# A minibinder against a Weeksellaceae nitroreductase

The starting design is a 77-residue minibinder that meets its target, a nitroreductase / dihydropteridine reductase from Weeksellaceae, with a long loop and its second helix.

Target sequence: MNFLEQMKKRYTVKKYNPQGKISEEQVAELKEILNLSPSSINSQPWNFIFINKPELKEQLAEASYFNKGKVLDSSHLIVFQVLRNPKDFEKQIEENLPEGSVNYYRSMVKPNGEDAVRAWMGHQVYLSLGVLLSACAAMGIDSTPMEGIETEKYDDILENSSYKTLFAVAIGKRDENDSNHPEITPKRRLKSEMVVLEP

Starting binder sequence: MSRELTDEDLEIIAREISYFINALKNPGKPPPYPDPDAIIGPGSDTLSPDASPEELLEYIKAFLKFLKDLIEKRLRR

A model of the two together, with the target as the first chain:
Amino acid sequence: MNFLEQMKKRYTVKKYNPQGKISEEQVAELKEILNLSPSSINSQPWNFIFINKPELKEQLAEASYFNKGKVLDSSHLIVFQVLRNPKDFEKQIEENLPEGSVNYYRSMVKPNGEDAVRAWMGHQVYLSLGVLLSACAAMGIDSTPMEGIETEKYDDILENSSYKTLFAVAIGKRDENDSNHPEITPKRRLKSEMVVLEP
Amino acid sequence: MSRELTDEDLEIIAREISYFINALKNPGKPPPYPDPDAIIGPGSDTLSPDASPEELLEYIKAFLKFLKDLIEKRLRR
């Protein structure tokens, strides 16, 4: 099956089979794939936490609004985080990136103010989300990206104070009775003339 | 210092209550809820038409938590 067909078949799963586990090899592949995500100036302001431990999933599920079931029943939960403090971010890029990249940040990004810097850093983490969802589709792994979580409670539970949680992704195997399947709930797409324009 | 809810805040809250009531009246129905390609937000989700009483209770709890947090967020602005 080619990647186009894999992308046609993927969807945001709402109901997981709790017996459907992702292998350790597949998880290791996803970790490497995430780490290969591109970012503006190769800034990499992210952190990724892979969670399969039932006790921790139960705590996070209580902080997940309507997404509780997906957190509990999925094979793994991947928490996507961004560096909390722009000063820590600036230190990271000074220590790891070429001078030209650091100068770009200081001249073109930093002057826009802290809110703009935080948004720009968050954009990089959302780019990695696209990489993850595509990788899952190519590997036959079902996934659910979720903004509907209590991010501050996630941060308290995970005790990773250098980072701020932005969203999470449940991964696993869909339940056969999931109502969000495209045969039941069709995908909405803009018409091609709205998204591809000819000069 | 607390801030009062504006008319806009009340419209937002009323809309979310309406979505929740609609979800209760129309279990399994997709249209007012995230489509298959959406990133899932904190708001009301599709209620399973086969929901047990226990699942229904959890669904109501999730809404109440979401509504509380929404109201608190609007009051802090």

The binder's loop hydrogen-bonds to the backbone of target Thr12, Pro145, Glu147 and Gly148, and its aspartates pair with basic target side chains. The helix lies against target Tyr65 and Phe66. All structures and binding effects described here are inferred by computation, not observed in experiments.

Each candidate is compared with the parent sequence, the best design up to that point. Changes are always in the binder.

## The Phe66 patch and the central loop

The first candidate changes serine 44 to leucine and alanine 62 to arginine. Ser44 in the loop and Ala62 in the helix both touch target Phe66, and Ala62 also meets target Tyr65. The pair is predicted to be beneficial and is carried forward. Leu44 stays on Phe66, while Arg62 forms a salt bridge with target Glu62 and a hydrogen bond to the Tyr65 backbone, though it lies near the like-charged target Lys68. Either a more hydrophobic contact or the new polar bonds could account for the gain.

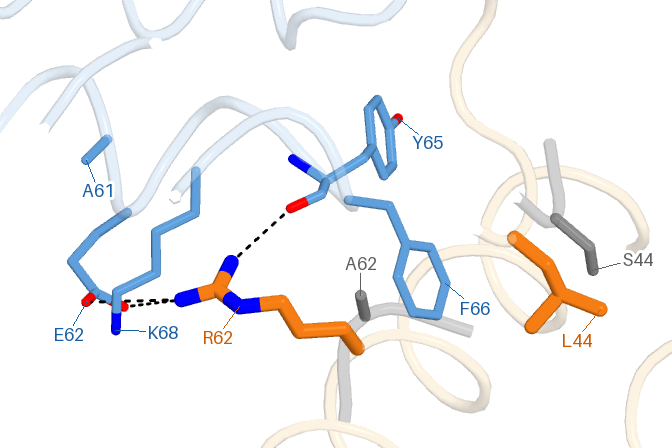
Serine 44 to leucine and alanine 62 to arginine near target Glu62, Tyr65 and Phe66, with old side chains gray, new ones orange and target residues blue. Only one of the repeated predictions is pictured each time, with dashes for its possible hydrogen bonds; a bond that most other predictions lack is treated as absent in the text.

Next comes glycine 41 to tyrosine, at a loop position whose backbone hydrogen-bonds to target Asn67. The candidate is predicted to bind more weakly. Tyr41 loses that bond and only grazes target Asn67, Glu147 and Gly148, which suggests that the loop relies on glycine's small size or backbone freedom.

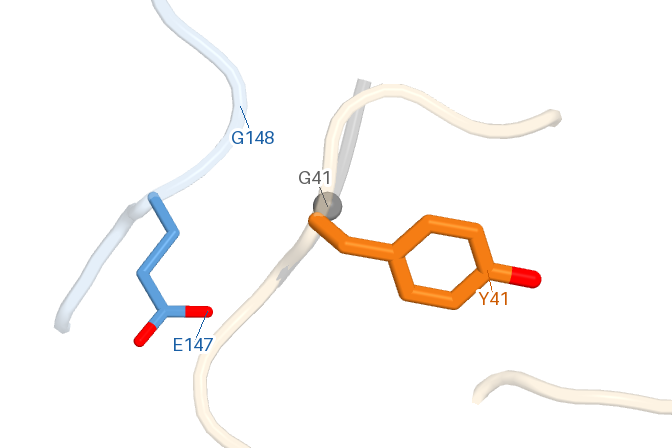
Glycine 41 to tyrosine, beside target Glu147 and Gly148.

Isoleucine 40 to glutamate is paired with arginine 62 to alanine. Ile40 rests against target Thr12, Lys14, Lys70 and Thr144, and Arg62 pairs with target Glu62. The combination is predicted to be neutral, so the parent sequence stays. Glu40 keeps the backbone hydrogen bonds and adds salt bridges to both lysines, while Ala62 contacts only target Phe66. The two effects may each be small, or they may cancel.

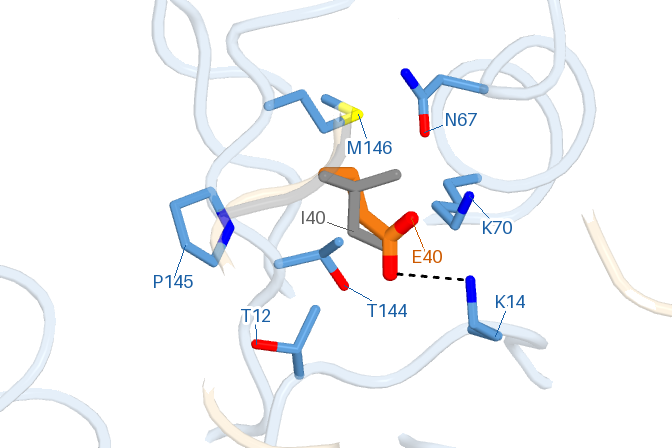
Isoleucine 40 to glutamate, among target Thr12, Lys14, Lys70 and Met146.

Leucine 44 to isoleucine reshapes a side chain lying on target Phe66. The result is about level by the score, and Leu44 is retained. Ile44 covers the same ring, so the exact branching appears to matter little.

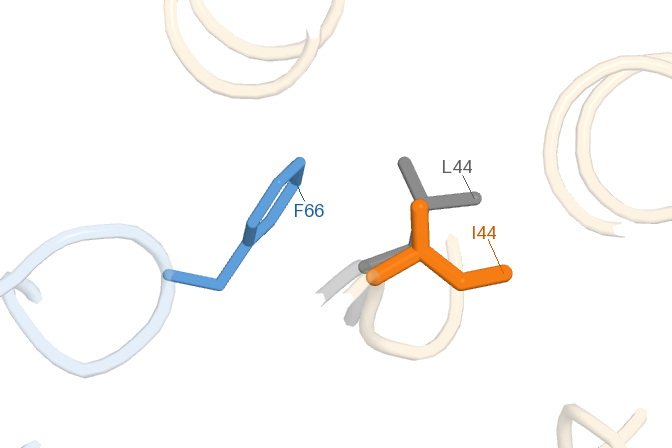
Leucine 44 to isoleucine, against target Phe66.

Another candidate combines isoleucine 39 to tryptophan with glycine 41 to leucine. Ile39 lies along target Pro145, Met146 and Glu147, and Gly41 bonds to target Asn67. These changes are predicted to be strongly deleterious. The binder cannot be placed reliably, so there are no new contacts to read. Added bulk may keep the loop from reaching the target backbone.

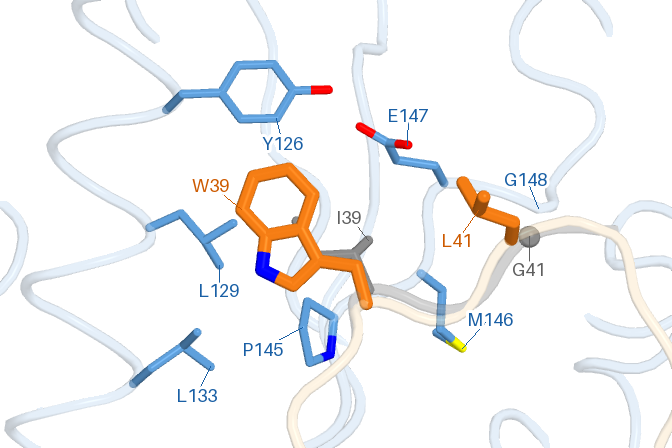
Isoleucine 39 to tryptophan and glycine 41 to leucine, with target Tyr126, Leu129 and Pro145 through Gly148.

## The loop aspartates and the helix face

Aspartate 37 to asparagine accompanies leucine 44 to phenylalanine. In the parent sequence, Asp37 forms salt bridges with target Arg10, Lys187 and Arg189, and Leu44 touches target Phe66. This candidate is inferior by the score. Asn37 hydrogen-bonds to Arg10 but has no salt bridges. Phe44 remains on Phe66, while binder Asp45 loses contact with that ring. The missing charge is a plausible cause, though the larger residue at 44 may contribute.

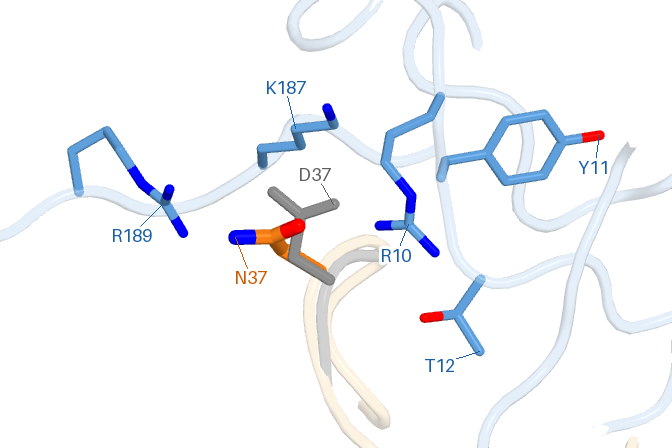
Aspartate 37 to asparagine, near target Arg10, Lys187 and Arg189.

Further along the loop, aspartate 45 to isoleucine is tried with threonine 46 to histidine. Asp45 touches target Phe66 and pairs with target Lys70, whereas Thr46 just brushes target Ser179. Binding is predicted to be much weaker, and no dependable model of the complex emerges. Isoleucine cannot make the salt bridge, which may matter, but the histidine's share is unknown.

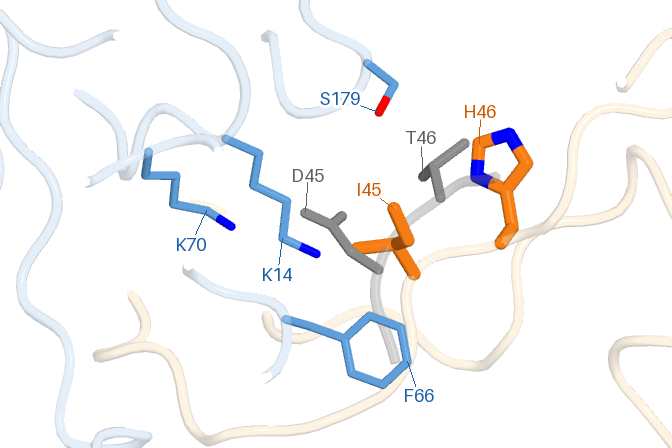
Aspartate 45 to isoleucine and threonine 46 to histidine, with target Lys14, Phe66, Lys70 and Ser179.

Arginine 62 to alanine now appears alone. Arg62 contacts target Glu62, Tyr65, Phe66 and Lys68. The candidate is predicted to bind more tightly and becomes the parent sequence. Ala62 touches only Phe66, so arginine's polar bonds perhaps fail to repay the cost of confining a long, positive side chain beside Lys68. Leu44 is now the sole difference from the start, which credits it with the earlier gain. The result also implies that glutamate at binder position 40 offsets the benefit of Ala62, despite its salt bridges.

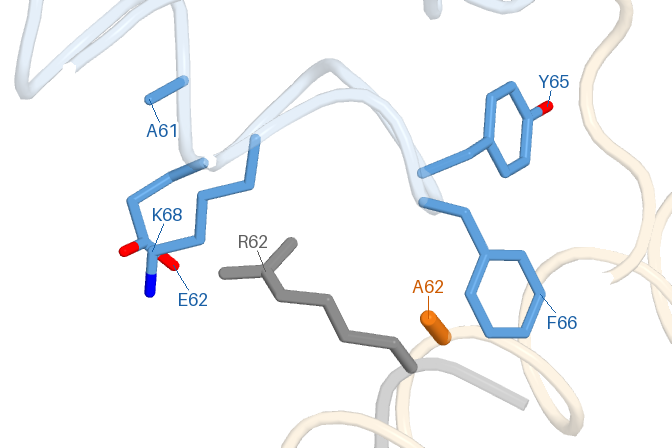
Arginine 62 to alanine, facing target Glu62, Tyr65, Phe66 and Lys68.

Also in the helix, phenylalanine 63 to valine is combined with lysine 65 to glycine. Binder Phe63 leans on target Phe66, and binder Lys65 lies against target Tyr65 while pairing with target Glu150. By the score, this candidate is far inferior, and its position on the target is uncertain. Both changes remove contact surface, and glycine may also loosen the helix.

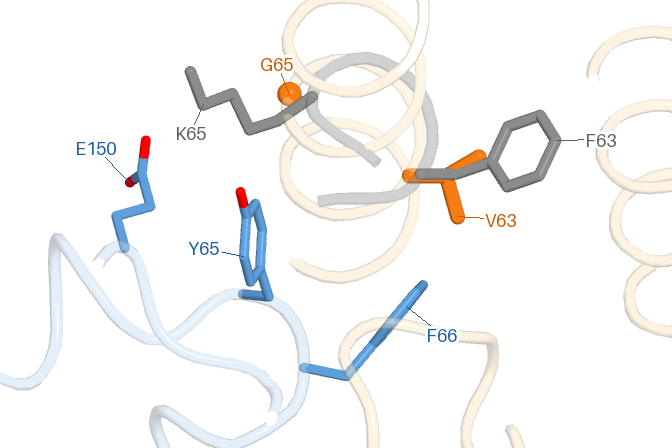
Phenylalanine 63 to valine and lysine 65 to glycine, opposite target Tyr65, Phe66 and Glu150.

Aspartate 35 to isoleucine alters a loop residue that only skims target Asn180, Pro186 and Arg188. The change is predicted to be deleterious. Ile35 finds no lasting contact, and binder Pro36 parts from target Pro182. These contacts explain little, though a polar residue may better suit such a lightly buried position.

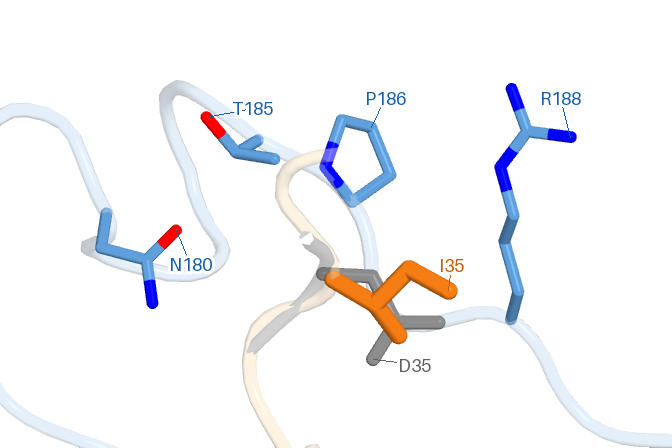
Aspartate 35 to isoleucine, near target Asn180, Pro186 and Arg188.

Aspartate 37 to glutamine and aspartate 45 to tryptophan follow together. Asp37 pairs with target Lys187 and Arg189, and Asp45 with target Lys14 and Lys70. The candidate is predicted to bind far more weakly and has no well-defined placement. A likely reason is that two basic patches on the target lose their acidic partners at once.

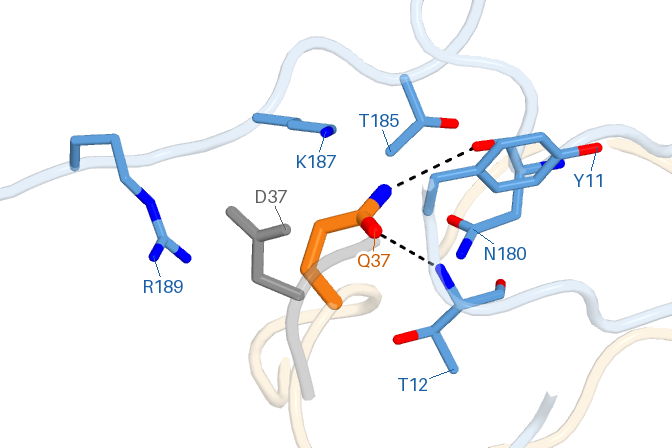
Aspartate 37 to glutamine, beside target Thr12, Lys187 and Arg189.

## Around target Lys14 and the loop prolines

Proline 34 to aspartate comes with isoleucine 40 to valine. Pro34 makes glancing contact with target Lys14, Asn180 and Thr185, while Ile40 sits among target Thr12, Lys14, Lys70 and Thr144. The candidate is superior by the score, and both changes enter the parent sequence. Asp34 forms a salt bridge with Lys14, and the backbone of binder Asp35 gains a hydrogen bond to Asn180. Val40 touches target Lys14 and Met146 with its backbone bonds intact. The added charge pair may explain the gain, but neither change is tested alone.

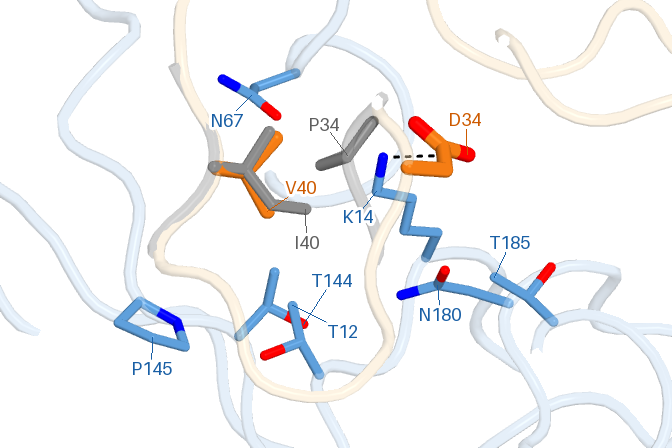
Proline 34 to aspartate and isoleucine 40 to valine, around target Thr12, Lys14, Pro145 and Asn180.

The next candidate changes proline 42 to tryptophan and lysine 65 to tryptophan. Both original residues touch target Tyr65, with Pro42 also meeting target Gly148 and Lys65 pairing with target Glu150. The effect is predicted to be strongly deleterious, leaving no trustworthy bound structure. Two large rings may crowd Tyr65, and tryptophan cannot supply the salt bridge.

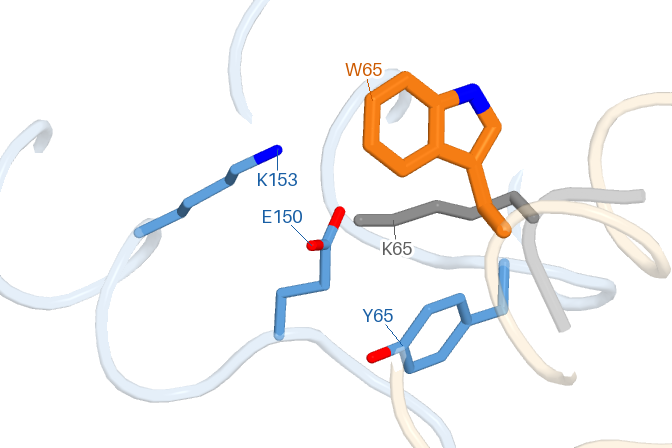
Lysine 65 to tryptophan, near target Tyr65, Glu150 and Lys153.

Proline 36 to isoleucine replaces a residue that nestles among target Tyr11, Pro182, Thr185, Pro186 and Lys187 and bonds through its backbone to target Thr12. Weaker binding is predicted. Ile36 reaches target Asn180 and His181 but loses Pro186 and part of the hydrogen bonding to Thr12. Proline's ring probably holds the backbone in a shape suited to those bonds.

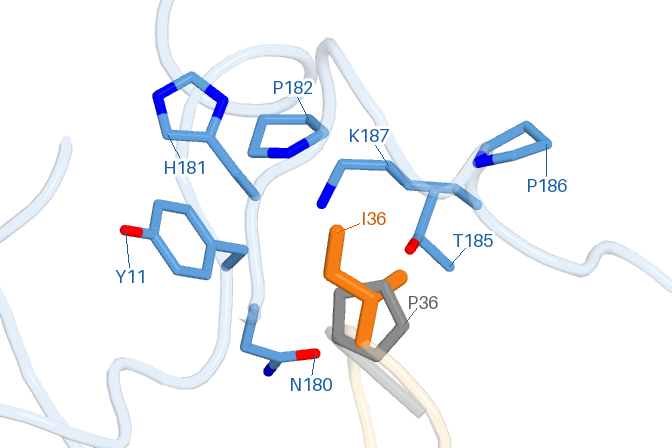
Proline 36 to isoleucine, among target Tyr11, Asn180, His181, Pro182 and Pro186.

## The target surface from Tyr65 to Lys70

Glycine 41 to histidine is paired with glutamate 58 to tyrosine. Gly41 bonds to target Asn67, and Glu58, in the helix, forms a salt bridge with target Lys68. The candidate is far inferior by the score. Both interactions disappear, although Tyr58 lies against Lys68 and hydrogen-bonds to the backbone of target Tyr65. His41 makes only faint contact, as tyrosine does there, so it probably accounts for some of the loss.

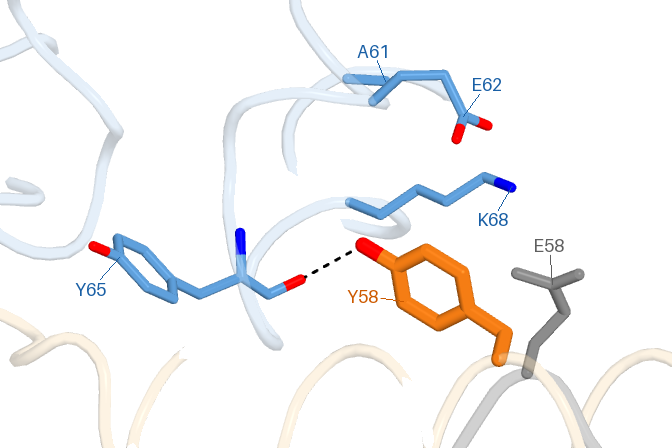
Glutamate 58 to tyrosine, beside target Glu62, Tyr65 and Lys68.

Glutamate 4 to arginine is combined with leucine 44 to serine. Glu4 has no persistent target contact, and Leu44 rests on target Phe66. The pair is predicted to bind much more weakly. Arg4 also finds no steady partner, and Ser44 still touches Phe66. Poorer hydrophobic cover of the ring would agree with leucine's earlier benefit, though an effect of the charge reversal cannot be excluded.

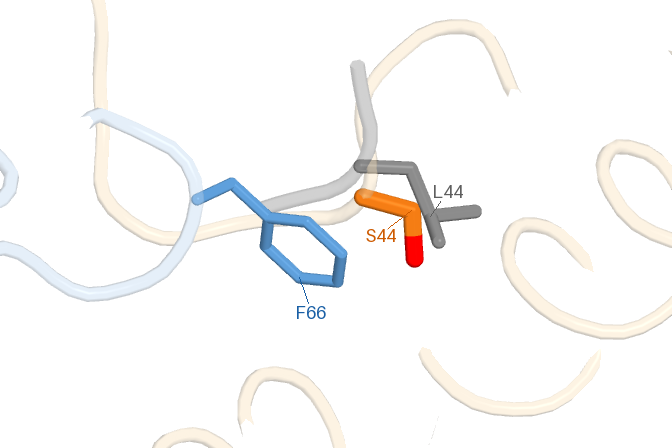
Leucine 44 to serine, against target Phe66.

Proline 42 to phenylalanine changes the loop's contact with target Tyr65 and Gly148. It is predicted to be deleterious. Phe42 keeps both partners and adds target Glu147, so the contacts do not explain the result. Proline may matter mainly for the shape of the loop.

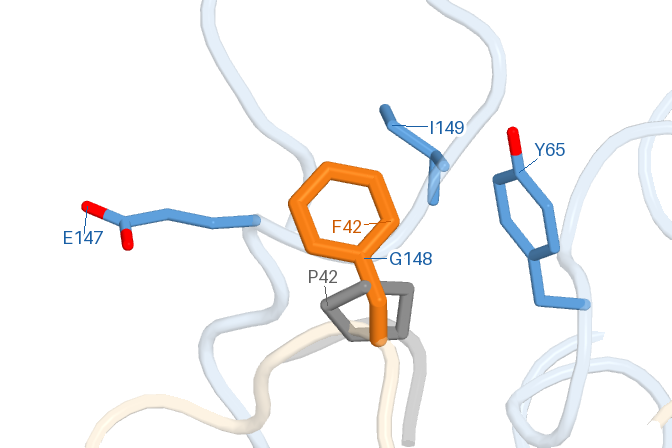
Proline 42 to phenylalanine, near target Tyr65, Glu147 and Gly148.

Aspartate 45 to leucine is tried with phenylalanine 63 to valine. Both original residues touch target Phe66, and Asp45 also pairs with target Lys14 and Lys70. This candidate is predicted to bind far more weakly. Leu45 and Val63 still reach the ring, but the salt bridges from position 45 vanish, as does the hydrogen bond from binder Thr46 to target Ser179. Lost charge and a smaller side chain at 63 could both contribute.

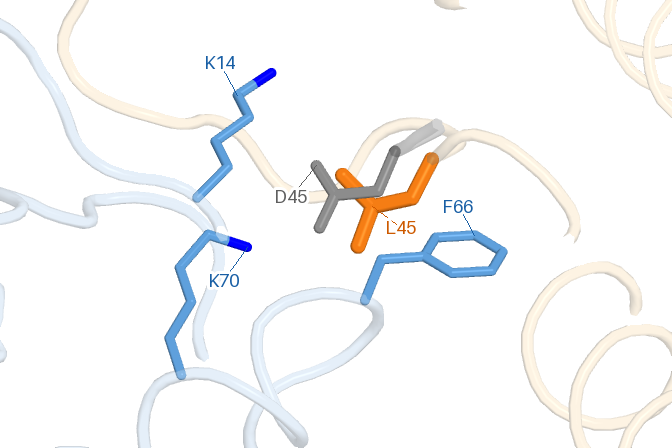
Aspartate 45 to leucine, among target Lys14, Phe66 and Lys70.

## The interface as a whole

The best design carries proline 34 to aspartate, isoleucine 40 to valine and serine 44 to leucine. It is far superior to the start by the score, and its interface is predicted with confidence.

Final binder sequence: MSRELTDEDLEIIAREISYFINALKNPGKPPPYDDPDAIVGPGLDTLSPDASPEELLEYIKAFLKFLKDLIEKRLRR

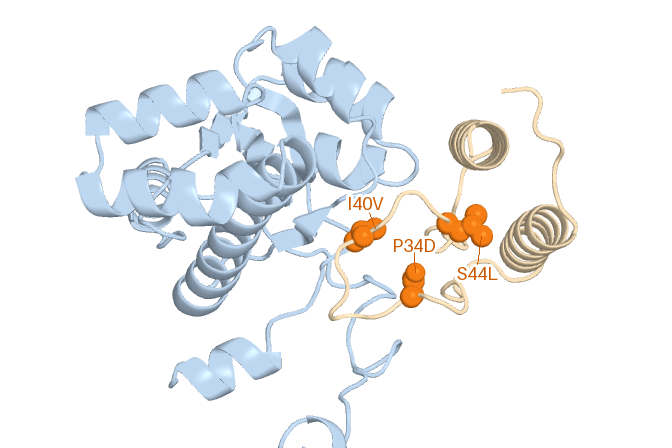
The whole final complex, with the target pale blue, the binder pale orange and side chains that differ from the start as orange spheres.

The predictions favor an acidic binder loop that hydrogen-bonds closely to the target backbone. Asp34 and Asp45 meet target Lys14, Asp45 also meets target Lys70, and Asp37 meets target Lys187 and Arg189, although the evidence for each comes from paired changes. Single changes support keeping binder Asp35, Pro36, Gly41 and Pro42. Medium-sized aliphatic residues appear to suit positions 39 and 40.

Against target Phe66, the predictions favor leucine or isoleucine at binder position 44 and alanine over arginine at 62, with binder Phe63 and Lys65 retained along the helix. They disfavor replacing the loop's aspartates with uncharged residues, putting bulky side chains in place of Gly41, Pro36 or Pro42, and trimming Phe63 and Lys65 together. Extra salt bridges from positions 40 and 62 bring no predicted advantage.